# Side-chain substitutions in a minibinder against a Kocuria NlpC/P60 protein

The target was an NlpC/P60 family protein from Kocuria, possibly a single domain of it.

Target sequence: MAGSAQSYKGSPYVWGGTTPGGWDCSGFTQYVYAQNGIDLPRTAAAQGAAGTPTSNPQPGDLVIQNGGGHVGIYLGNGQMISALNPGQGTQVHPVSAMSVDYYATFA

Starting binder, 71 residues: SSLLMKEFKKEMMSVVENAEGLSLKEVYKKLKKVFLKYAKKIGDPDEADLHKEIMLQFFNYVVWLYEKQNQ

Predicted structure:
Amino acid sequence: MAGSAQSYKGSPYVWGGTTPGGWDCSGFTQYVYAQNGIDLPRTAAAQGAAGTPTSNPQPGDLVIQNGGGHVGIYLGNGQMISALNPGQGTQVHPVSAMSVDYYATFA
Amino acid sequence: SSLLMKEFKKEMMSVVENAEGLSLKEVYKKLKKVFLKYAKKIGDPDEADLHKEIMLQFFNYVVWLYEKQNQ
């Protein structure tokens, strides 16, 4: 999960999108997880609720942020990848860039 | 469907476009007021969750634009 997610660095952000040509945060995670046989629900909050909370996240786990309004994929070592906004697109960034609500695992 | 979201985005952008002389706290307060106005207009369950997520993400985007504009 974590390795394939990084291949989409630079992919454009599109509100409501779900494909590599343009996605929002939860569309990105939904696409990557689908490649690995896991069907996530559409929204960031629903994706977090579908997983199991963990205090010890592993690469590939979901990072839920900004009061449930943002989601990305943990890469380890305090780093994650997420589709941020139209100006920034899909980027690797620290988990500390935004307030972390919790981590969710599907392992 | 998207007319409500188009109006929401337009009002949110207007807050930042007219934010000269306002502190971040004042801008945030104005953005929150717009968000709550449009959140009350979303009624149906299934698509309402996606609309609310897009609204939250757009809110955060507009804050980011304001902060970038003001270093």

The site consisted mostly of loops, with target W15 on one side, D24, S26 and R42 to A44 nearby, and G69 and N85 to Q88 completing the surface. The binder met it mainly with helix 3. Nothing here was made or assayed: every structure and effect on binding is a prediction.

## Q57E

Binder Q57 lay against target W15 and hydrogen-bonded to the backbone of target G69. Substituting glutamate was predicted to impair binding. No reliable pose emerged, perhaps because a carboxylate cannot donate a hydrogen bond as an amide can.

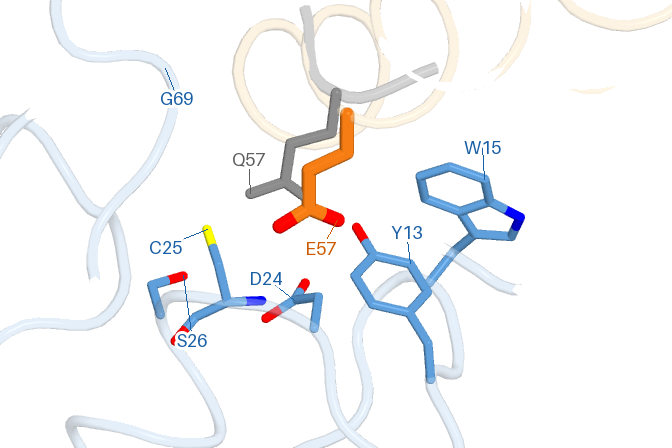
Q57E overlaid on the starting pose near target W15, D24 and G69, with the old side chain gray, the new one orange and target residues blue. The close-ups each come from a single predicted structure, whose polar contacts are dashed; the text follows the consensus of the predictions, so the two can differ.

## Q57E/Y66F

Here Q57E was joined by a substitution at binder Y66, which had no consistent target contact. Predicted binding again suffered. The complex stayed ill-defined, so removing the tyrosine hydroxyl did not rescue the glutamate.

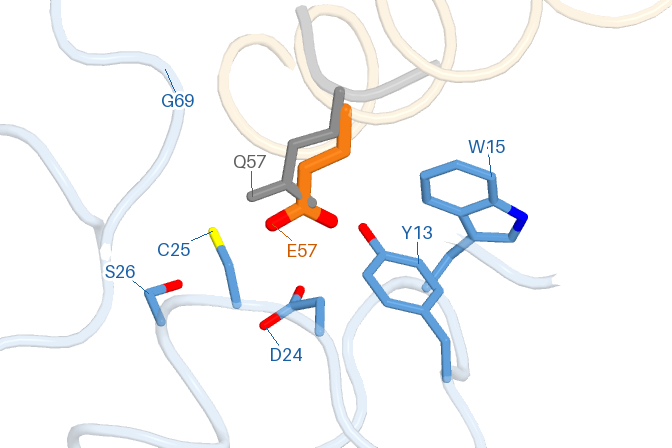
Q57E overlaid on the starting pose near target Y13, W15 and G69.

## D49G/Q57N

Binder D49 only grazed target T43, while Q57 engaged W15 and G69. The pair was predicted to impair binding, and left the placement uncertain. Asparagine may be too short to reach glutamine's partners, though glycine could also have loosened the helix.

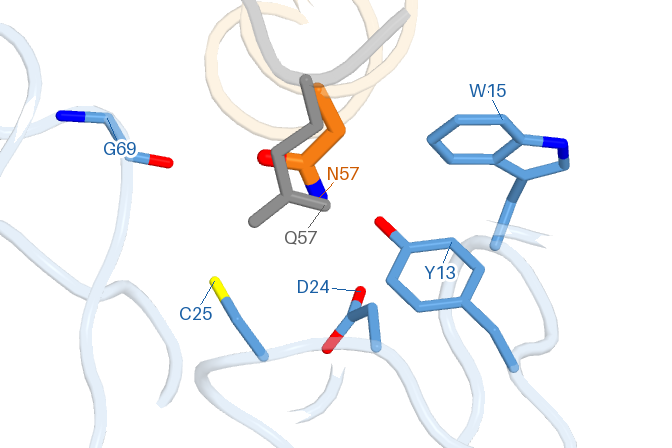
Q57N overlaid on the starting pose near target W15 and G69.

## E53M

Binder E53 hydrogen-bonded to target S26 and the A44 backbone and rested on T43 and A44, close to the like charge of D24. Methionine impaired binding in the prediction. With no dependable pose, I can only infer that those hydrogen bonds outweighed any repulsion.

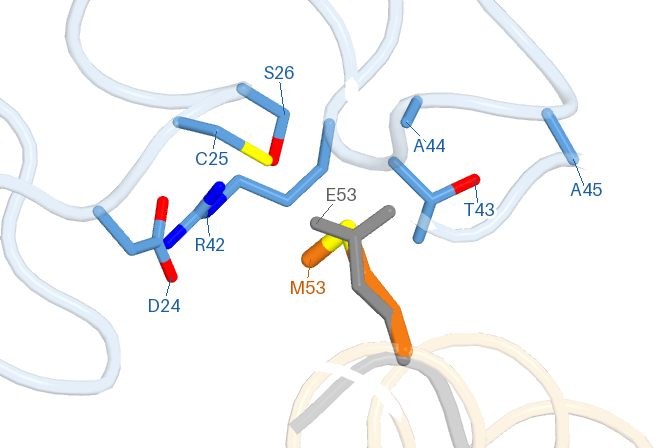
E53M overlaid on the starting pose near target D24, S26 and A44.

## L50M/Q57L

Binder L50 leaned on target R42, and Q57 still held its contacts with W15 and G69. This variant was predicted to impair binding, so the starting design remained the current lead. It found no clear position. Leucine lacks the amide that position 57 seemed to need, but methionine may have contributed.

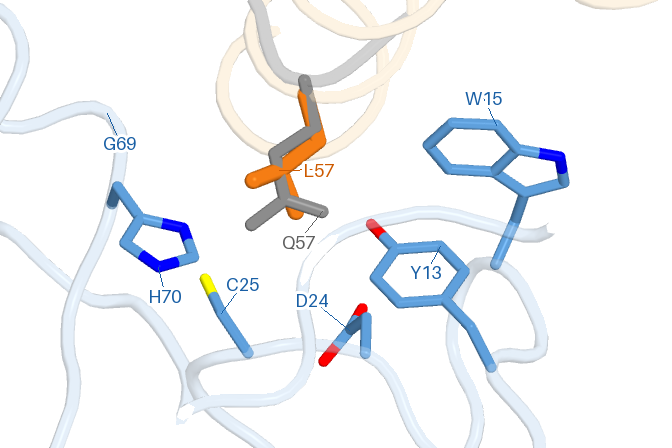
Q57L overlaid on the starting pose near target W15 and G69.

## K29N/F59M

Neither binder K29, in helix 2, nor F59, in helix 3, touched the target consistently. Together the substitutions were predicted to improve binding greatly, and the variant became the current lead.

The new residues made no lasting contact either, but the interface shifted. Binder K9 gained a hydrogen bond to the target W15 backbone, M13 settled against W15, and W64 reached target N85. Binder E53 lost its packing on A44, and I54 its packing on W15. A change in how the helices fit together is plausible, but the contacts do not establish the cause, and neither substitution can be credited alone.

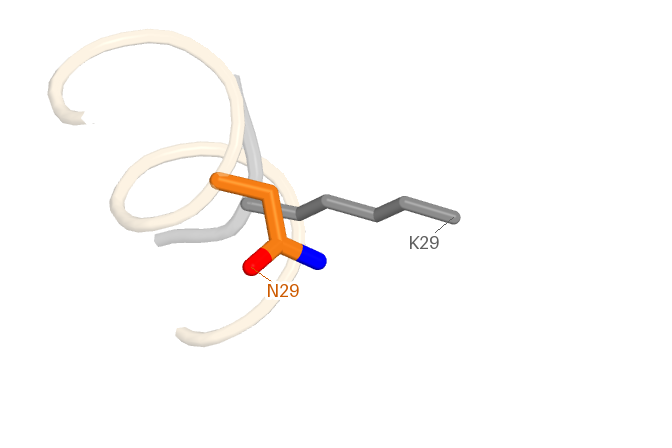
K29N with the old binder overlaid on the new pose and no target residue near enough to draw.

## E53R/F58I

In the current lead, binder E53 kept its hydrogen bonds to target S26 and A44, and F58 lay on W15. Replacing both was predicted to impair binding severely. No credible pose resulted. Arginine might have complemented target D24, but it cannot accept hydrogen bonds as glutamate does, and an aromatic contact was removed as well.

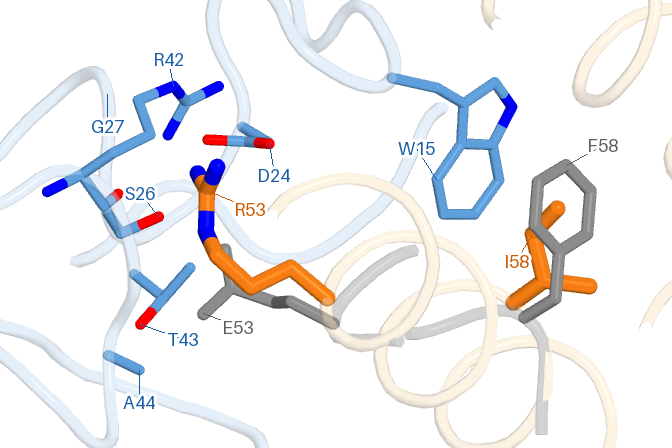
E53R/F58I overlaid on the lead's pose near target W15, D24 and S26.

## L50K/I54D

Binder L50 sat against target R42, and I54 just brushed G16. Predicted binding fell steeply with these substitutions, and the arrangement was unresolved. Lysine near target R42 and aspartate near target D24 could each have been repelled.

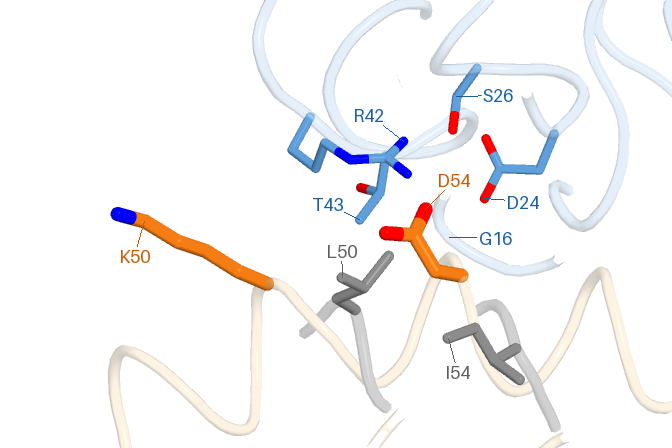
L50K/I54D overlaid on the lead's pose near target G16, D24 and R42.

## E53F/F58M

This variant exchanged the binder's hydrogen-bonding E53 and the F58 ring that rested on target W15. It too was predicted to impair binding greatly, yielding no trustworthy complex. Loss of the carboxylate would fit every result at position 53, although F58M could share the blame.

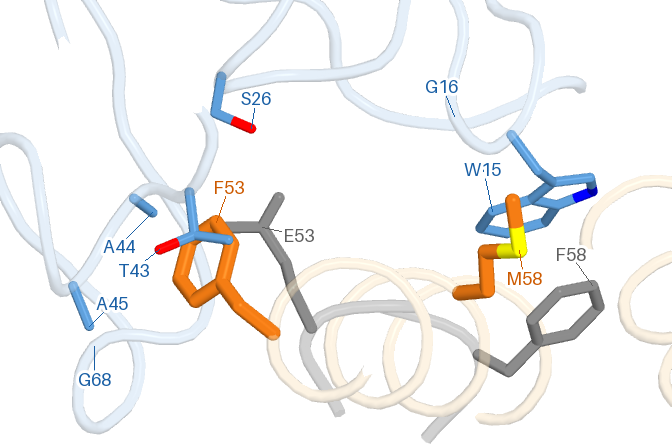
E53F/F58M overlaid on the lead's pose near target W15, S26 and A44.

## Q57E

In the current lead, binder Q57 hydrogen-bonded to target Y13 while still lying against W15. Glutamate brought a large predicted loss of binding. The pose became uncertain, suggesting that a charge was still unwelcome here.

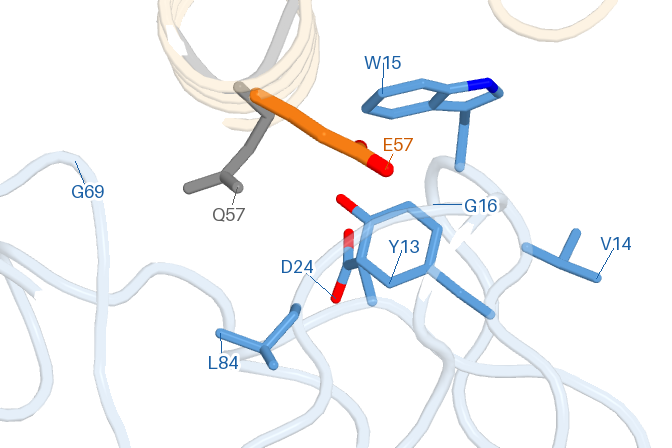
Q57E overlaid on the lead's pose near target Y13, W15 and D24.

## I54L

Binder I54 made only glancing contact with target G16. Leucine was predicted to improve binding, and this variant took over as the current lead. L54 packed against target W15, and binder E53 regained its packing on A44. Moving the branch one carbon outward probably let the side chain reach the indole, and leucine also suits a helix better.

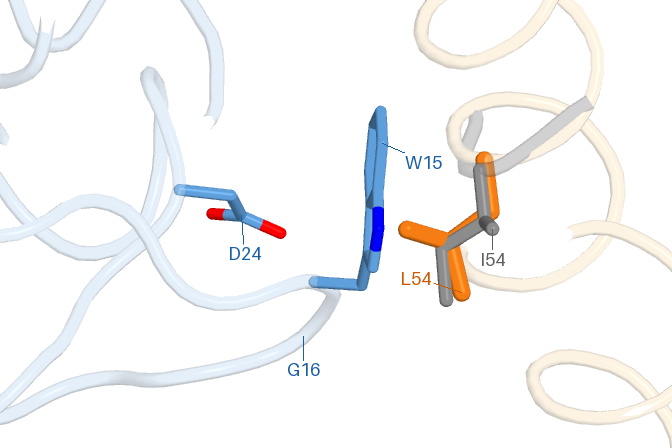
I54L beside target W15, G16 and D24.

## D49E/L50Y

Binder D49 skimmed target T43, and L50 rested on R42. The double substitution was predicted to impair binding. Yet E49 packed against T43, and Y50 lay along target G16, R42 and T43, hydrogen-bonding to D24 and the G16 backbone. These added contacts do not explain the result, though burying polar groups may have cost more than it returned.

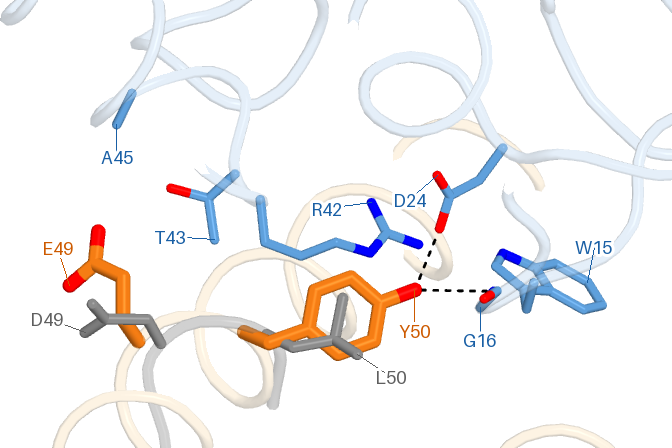
D49E/L50Y beside target G16, D24, R42 and T43.

## D49H/L50K

The same binder positions, next to target T43 and R42, received histidine and lysine. A major impairment of binding was predicted, with no settled pose. Both L50K variants were consistent with repulsion from R42, but neither isolated it.

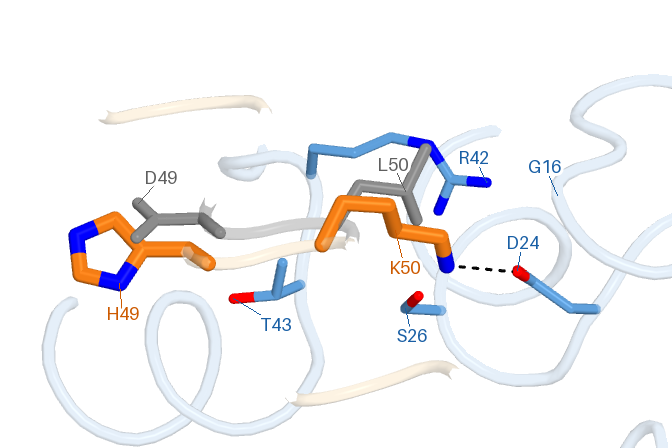
D49H/L50K beside target D24, R42 and T43.

## Q57E

Binder Q57 now hydrogen-bonded to target Y13 and D24 and packed against W15 and D24. Glutamate was predicted to impair binding sharply. The binder could not be placed reliably, probably because an amide that partnered D24 had become a carboxylate that repelled it.

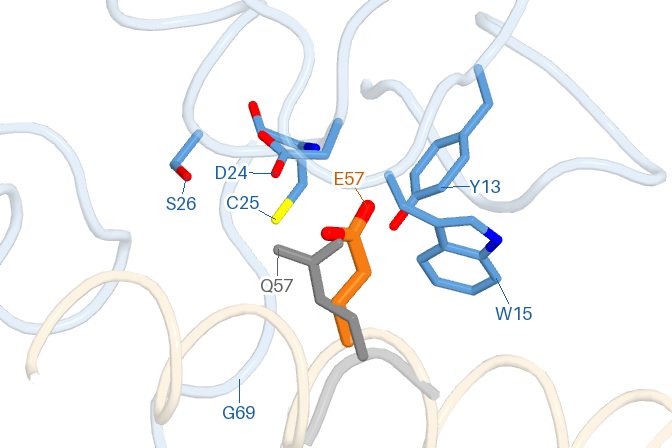
Q57E overlaid on the lead's pose near target Y13, W15 and D24.

## L50Y

Binder L50, against target R42, was this time replaced alone. Tyrosine was predicted to impair binding heavily. No convincing pose remained, so the ring may have been a poor fit, with D49E softening the penalty in the earlier pair.

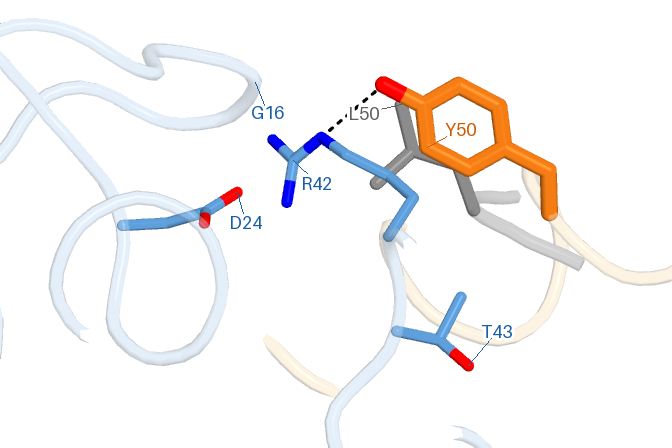
L50Y beside target G16, D24, R42 and T43.

## F35Y

Binder F35, in helix 2, had no regular contact with the target. Adding a hydroxyl was predicted to impair binding. Y35 also stayed off the interface, so the contacts offer no explanation; the binder's own packing may have been disturbed.

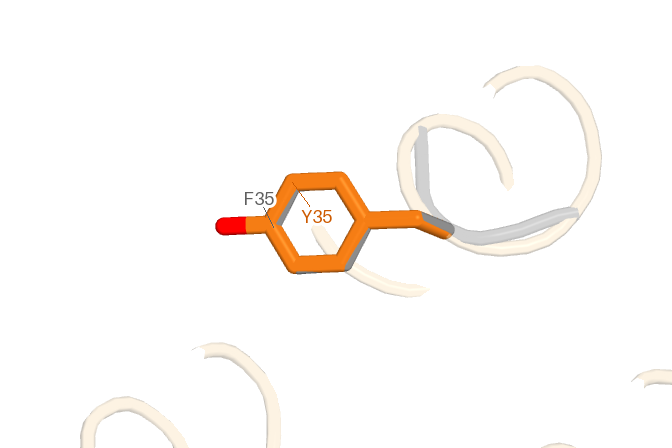
F35Y, with no target residue near enough to draw.

## The final design and the target's preferences

The best design overall was K29N/I54L/F59M, with a confidently modelled interface and far better predicted binding than the start.

Final sequence: SSLLMKEFKKEMMSVVENAEGLSLKEVYNKLKKVFLKYAKKIGDPDEADLHKELMLQFMNYVVWLYEKQNQ

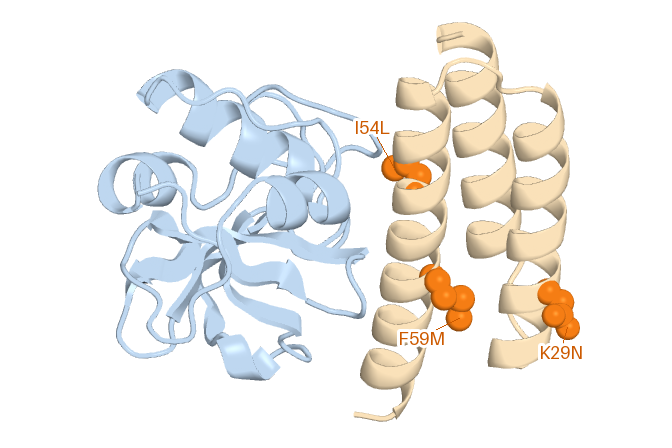
The final complex, with the target pale blue, the binder pale orange and the substituted side chains as orange spheres.

The predictions favored surrounding target W15 with binder K9, M13, L54, Q57, F58 and Y61, and specifically preferred leucine to isoleucine at 54. They favored glutamate at binder position 53, bonding to target S26 and the A44 backbone, a neutral glutamine at 57 for target Y13 and D24, and leucine at 50 against target R42. Binder L56 on G69, N60 on N66, and Y61 and W64 along N85 to Q88 completed the modelled interface, but were never varied.

The predictions argued against a negative charge at 57, losing the carboxylate at 53, and tyrosine at 50. Lysine at 50, aspartate at 54 and nonaromatic residues at 58 also looked unfavorable, though they appeared only in pairs. Extra contacts did not guarantee better predicted binding, and positions away from the interface could move it in either direction.